Mutating a minibinder against ribosomal protein eL31

The target is large ribosomal subunit protein eL31 from Nitrososphaerota.

Target sequence: MSQLRKEVTLNLREAYEAPKLRRAKRALNIIREKAARIAKTERVKISEELARFIFSRSIERPPRKVTVVVEKDEEGEAIVSLGGEVAAEQGADQ

Starting binder sequence: QQFETVRLLEKYMDIFADRVEASPEPDSKATKRAISEEVLAEARQNTGDERVIELLEEPFSLILSQ

The predicted pose of the binder on its target:
């Protein structure tokens, strides 16, 4: 099985249909659903960095879009991590 | 390991939301404060993982500052 790595920007606007305290979890569920389609698997794992970004900065107002990296591990599970501008900025101190 | 930390974060955030919604005053900041303190204590006791506590404290602090 070839390794999968895709960086995509996901629309999270549907999270706002949920009550305020549930919006961050709704946003993660949307990420899981879309990542599952990209990686063609039902098993999706969210990185700590991505979860923190969603829960800690935007509980009632999650970001309307998020750029993530979707990868597939050796067992065929999807791993979703924070990507794009935020990950590039954090890695720039090299 | 980090994936289990994320699952625990989601678990305790759900417990928090469930208890707030079941309370007699779900919109009360005092109610949210009391429940957040209960949830943090339970997470500390049940996991013993300070990383989970740190991750929970951030959203709780944000909720209570609004």
């Amino acid at each position: 099985m070839s390794q999968l790595r895709k960086e995509v920007t996901l629309n999270l606007r549907e999270a706002y249909e949920a009550p305020k305290l549930r919006r961050a979890k709704r946003a993660l569920n949307i990420i899981r659903e879309k990542a599952a389609r990209i990686a063609k698997t039902e098993r999706v794992k969210i990185s700590e960095e991505l979860a923190r970004f969603i829960f800690s900065r935007s509980i009632e107002r999650p970001p309307r879009k998020v750029t993530v990296v979707v990868e597939k591990d050796e067992e065929g599970e999807a791993i979703v991590s924070l990507g794009g501008e935020v990950a590039a900025e954090q890695g720039a101190d090299q | 390991q980090q994936f289990e930390t994320v699952r625990l974060l989601e678990k305790y955030m759900d417990i928090f939301a469930d208890r707030v919604e079941a309370s007699p005053e779900p919109d009360s900041k005092a109610t949210k404060r009391a429940i957040s303190e209960e949830v943090l204590a339970e997470a500390r006791q049940n996991t013993g993982d300070e990383r989970v506590i740190e991750l929970l404290e951030e959203p709780f602090s944000l909720i209570l500052s609004q």

All structures and binding effects here are computed predictions, not laboratory measurements.

1. Is the binder variant Leu62→Ile/Ile63→Leu likely to gain or lose affinity? It is predicted to gain. In the binder's third helix, position 62 goes from grazing target Ser56 to resting against it. Leu63 keeps the old contact with target Ile59 and also reaches Leu21 and Glu60. Moving the side-chain branches probably improves the fit, though neither mutation can be credited alone. This variant becomes the template, the design on which further mutations are made.

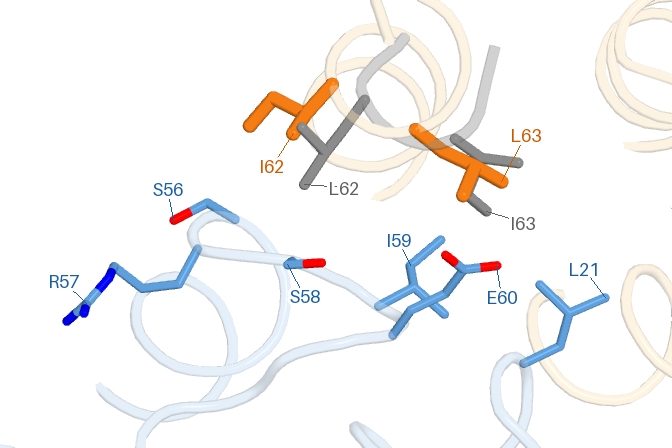
Leu62→Ile/Ile63→Leu near target Leu21, Ser56, Ile59 and Glu60, with old side chains gray, new ones orange and target residues blue. The close-ups each come from a single predicted structure, whose polar contacts are dashed; some don't hold up in repeat predictions, and the text doesn't count them.

2. Would Val6→Ile/Asp18→Asn make a stronger or a weaker binder? Weaker, by prediction, so the template stays. In the first helix, Ile6 still meets target Glu48 and Ala51 but loses Ile46, while binder Phe3 loses target Ile79. Neutral Asn18 makes a hydrogen bond to target Arg22 where aspartate makes a salt bridge. Either the added bulk or the missing charge could be responsible.

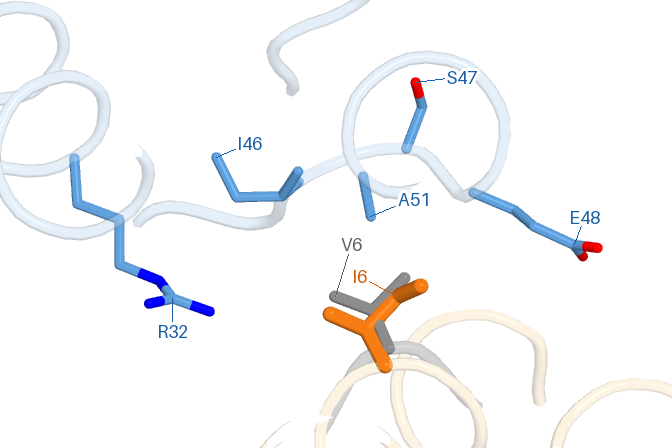
Val6→Ile beside target Ile46, Glu48 and Ala51.

3. Phe3→Tyr/Glu58→Ser: keep or toss? Either would do, as predicted binding is about the same, and the template is unchanged. Tyrosine lies against the same target residues as phenylalanine: Lys45, Ile46, Ser47 and Ile79. Ser58 gives up a salt bridge to target Arg52 and only brushes Ser56, which suggests that this bridge is dispensable.

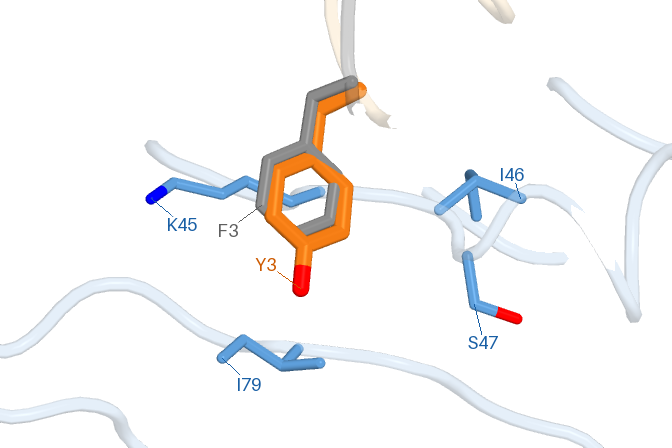
Phe3→Tyr with target Lys45, Ile46, Ser47 and Ile79.

4. Should affinity rise or fall with Ala17→Ile/Glu21→Tyr? It is expected to rise, and both mutations enter the template. Late in the first helix, Ile17 adds target Leu21 to alanine's contact with Arg22. Tyr21 trades a salt bridge with target Arg22 for packing against Pro19, Leu21 and Arg22, plus a hydrogen bond to the Leu21 backbone. Covering this nonpolar surface seems to outweigh the losses, which include binder Asp14's bridge to Arg22 and binder Phe16's contact with Leu21.

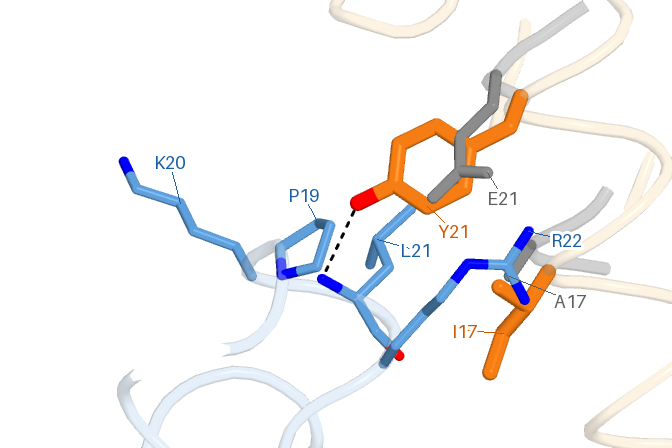
Ala17→Ile/Glu21→Tyr with target Pro19, Leu21 and Arg22.

5. Is Leu9→Val/Tyr21→Arg a stronger or a weaker candidate? Far weaker in the model, and it is dropped. Val9, though smaller, still touches target Phe55. Arg21 loses tyrosine's contacts with target Pro19 and Leu21 and brings a positive charge close to Arg22. Repulsion and lost packing are plausible causes, but the shorter residue at position 9 may contribute.

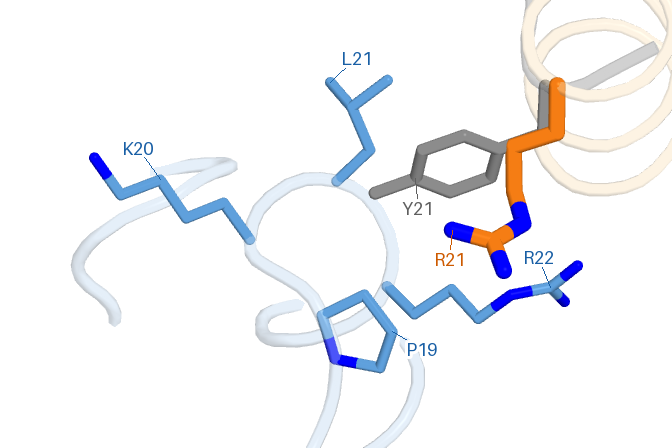
Tyr21→Arg near target Pro19, Leu21 and Arg22.

6. Keep or toss Val20→Ile/Arg51→Tyr? Toss, since predicted binding worsens. Ile20 sits against target Leu21 just as valine does. In the third helix, Tyr51 still contacts target Glu48, but with a hydrogen bond in place of arginine's salt bridge. That acidic residue may prefer a charged partner, although the two mutations are not tested separately.

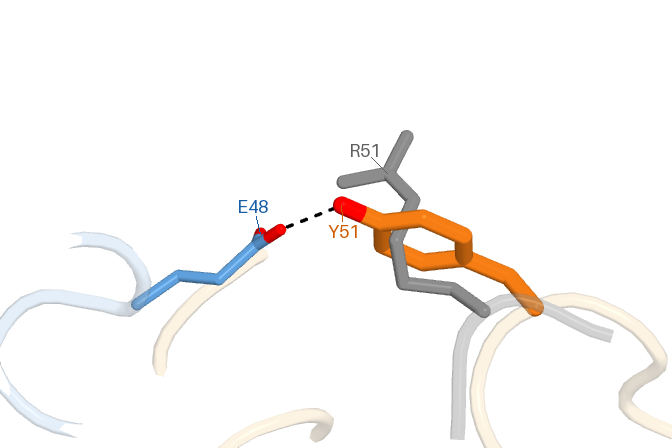
Arg51→Tyr beside target Glu48.

7. Does Leu9→Met/Glu10→Lys stand to gain or lose affinity? A large loss is predicted, so the template stands. Met9 preserves the contact with target Phe55. Glu10, midway along the first helix, lies against target Lys25 and Leu28 and pairs with Arg32, whereas lysine retains only Leu28. Placing a positive charge among these basic residues is the likeliest problem.

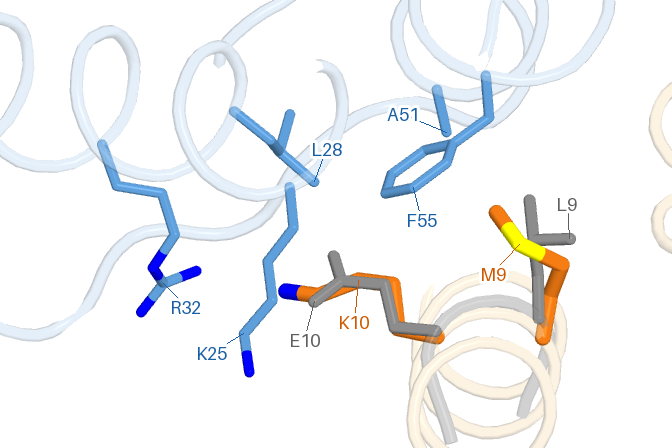
Leu9→Met/Glu10→Lys with target Lys25, Leu28, Arg32 and Phe55.

8. Would Tyr21→Phe/Lys32→Ile bind more strongly or more weakly? More weakly, the computation suggests, and it is set aside. Without the hydroxyl, Phe21 still meets target Leu21 and Arg22 but loses Pro19 and the backbone hydrogen bond. Binder Ile17 also loses target Leu21. In the second helix, Ile32 gives up lysine's faint contact with target Glu60. The cost could come from either site.

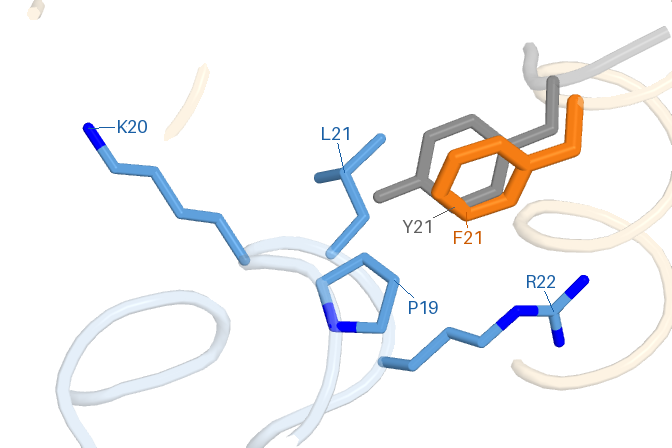
Tyr21→Phe near target Pro19, Leu21 and Arg22.

9. Leu9→Glu/Glu10→Asp: keep or toss, binding-wise? Toss, because modelled binding is much worse. Glu9 still touches target Phe55, but a carboxylate is a poor substitute for leucine against an aromatic ring. The shorter Asp10 forms salt bridges with target Lys25 and Arg32 yet no longer reaches Leu28. Charge pairing apparently cannot make up for poorer nonpolar contact here.

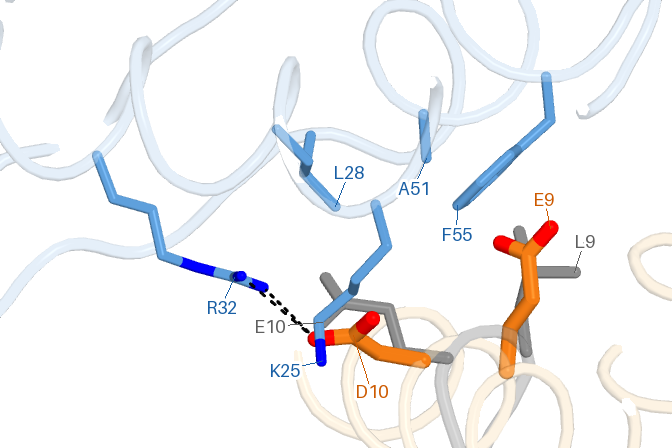
Leu9→Glu/Glu10→Asp with target Lys25, Leu28, Arg32 and Phe55.

10. Is Phe3→Trp/Tyr21→Met likely to gain or lose affinity? Neither: predicted affinity holds, and the template is retained. Trp3 covers the same target patch as phenylalanine. Met21 lacks tyrosine's hydrogen bond but still lies against target Pro19, Leu21 and Arg22, suggesting that the bond is not essential.

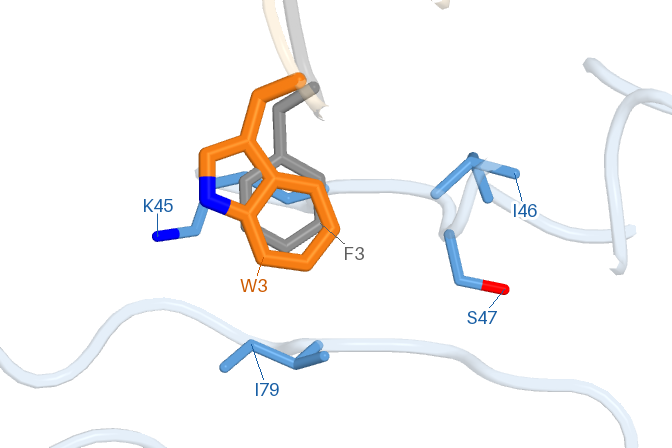
Phe3→Trp with target Lys45, Ile46, Ser47 and Ile79.

11. Would Val6→Arg/Asp14→Phe be a stronger or a weaker candidate? It is predicted to be far weaker and is discarded. In the template, Val6 nestles against target Glu48 and Ala51, and Asp14 pairs with target Lys25. The variant cannot be placed reliably on the target, so its contacts are unknown. Arginine may crowd the valine site, and phenylalanine cannot supply the salt bridge.

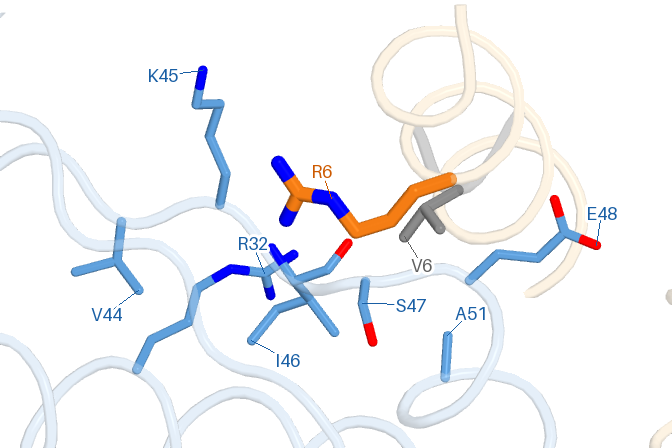
Val6→Arg laid onto the template's pose, near target Arg32, Ile46, Glu48 and Ala51.

12. Is Phe3→Tyr/Glu10→Ala one to keep or to toss? Toss, as computed binding declines. Tyr3 again preserves the ring's contacts, while Ala10 loses the packing against target Lys25 and Leu28 and the bridge to Arg32. Since Tyr3 is tolerated in variant 3, removing the glutamate is the probable cause.

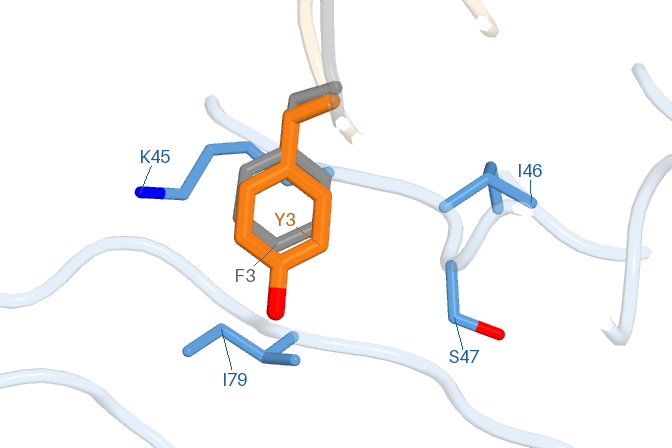
Phe3→Tyr beside target Lys45, Ile46, Ser47 and Ile79.

13. Should Tyr21→Leu/Phe60→Val raise or lower affinity? Little change is expected, and the template stays. Leu21 of the binder contacts target Leu21 and Arg22, without Pro19 or the hydrogen bond. Val60 loses target Ile59, which binder Ile17 now reaches. Phenylalanine at position 21 makes the same contacts in variant 8, so those contacts alone do not explain the different outcomes.

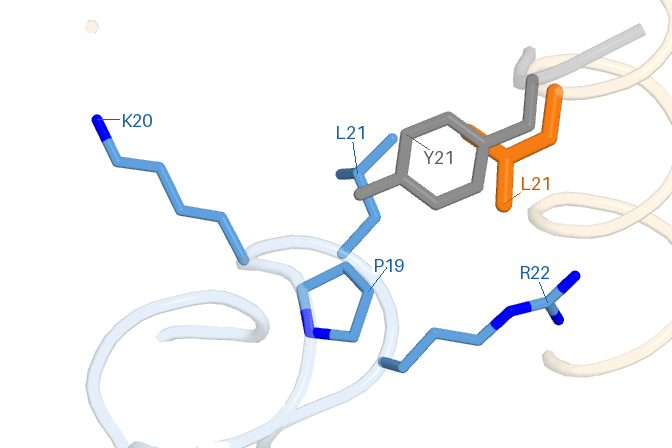
Tyr21→Leu near target Pro19, Leu21 and Arg22.

14. Does Leu55→Pro/Ile62→Val make a stronger or a weaker binder? Much weaker, by prediction, so neither mutation is kept. Pro55 retains target Arg52 but loses leucine's contact with Glu48, while position 62 only skims the target before and after. Proline lacks a backbone amide hydrogen and may well distort the third helix.

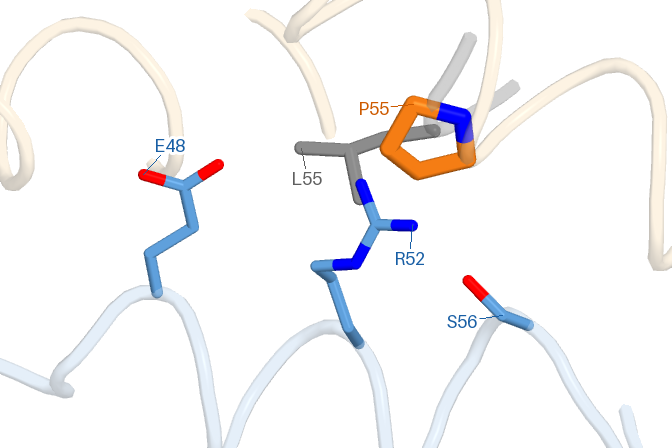
Leu55→Pro with target Glu48, Arg52 and Ser56.

15. Thr5→His/Pro59→Met: keep or toss? Keep, since predicted binding improves, and this becomes the template. His5 forms a hydrogen bond to target Glu48, which threonine hardly reaches. Met59 meets target Phe55 and Ile59 as proline does, and binder Ile62 gains contact with target Ser58. The new bond, a longer nonpolar side chain or a more regular third helix could each help.

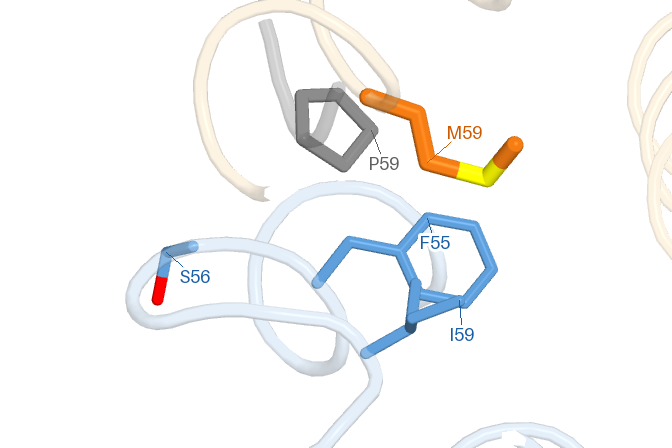
Pro59→Met with target Phe55, Ser56 and Ile59.

16. Is Glu10→Asp/Leu55→Arg likely to gain or lose affinity? It is predicted to lose a great deal and is rejected. Asp10 loses the bridge to target Arg32 and the contact with Leu28, and only grazes Lys25 and Phe55. Arg55 pairs with target Glu48 but also sits near positive Arg52, where leucine touches both without a charge. Binder Gln2 loses its hydrogen bond to the Glu48 backbone too. Both mutations may contribute.

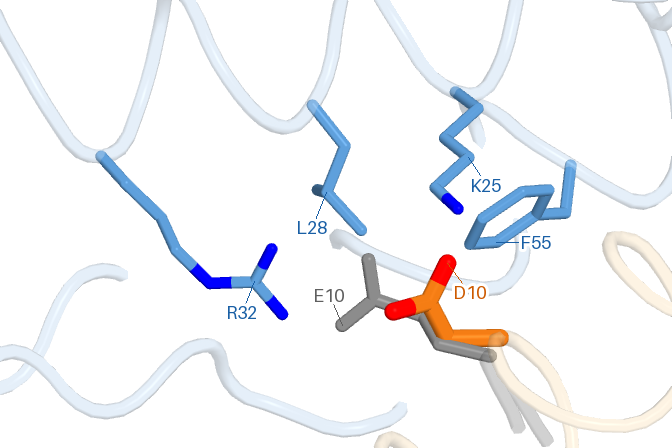
Glu10→Asp near target Lys25, Leu28, Arg32 and Phe55.

The best design overall is variant 15, which carries Thr5→His/Ala17→Ile/Glu21→Tyr/Pro59→Met/Leu62→Ile/Ile63→Leu. It is predicted to bind far better than the starting design, and its interface is modelled with confidence.

Final binder sequence: QQFEHVRLLEKYMDIFIDRVYASPEPDSKATKRAISEEVLAEARQNTGDERVIELLEEMFSILLSQ

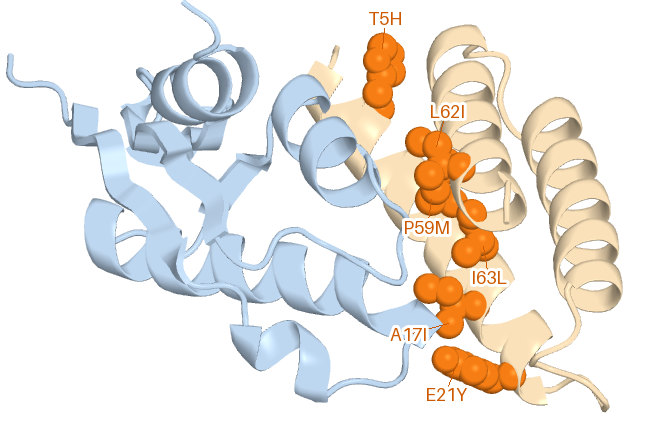
The whole final complex, with the target pale blue, the binder pale orange and side chains that differ from the start as orange spheres.

What does this target want from a binder? The predictions favor nonpolar packing from the first and third helices, supported by matched charges. Binder position 3 suits an aromatic ring against target Lys45, Ile46, Ser47 and Ile79, with compact Val6 nearby. Binder Leu9, Met13 and Met59 cover target Phe55, while Ile62 and Leu63 lie along the target stretch from Ser56 to Glu60. Around target Leu21, the favored binder residues are Ile17 and a large uncharged side chain at position 21: tyrosine, with methionine and leucine apparently tolerated.

Among polar residues, binder Glu10 has the most support, seemingly because it has both the charge for target Arg32 and the length to reach Leu28. The favored design also sets Asp14 and Asp18 opposite target Lys25 and Arg22, and Gln2, His5 and Arg51 around target Glu48. Because the mutations come in pairs, individual blame is uncertain, but the predictions argue against positive charge at binder positions 10, 21 and 55, a shorter side chain at 10, an acid at 9, extra bulk at 6 and proline within the third helix.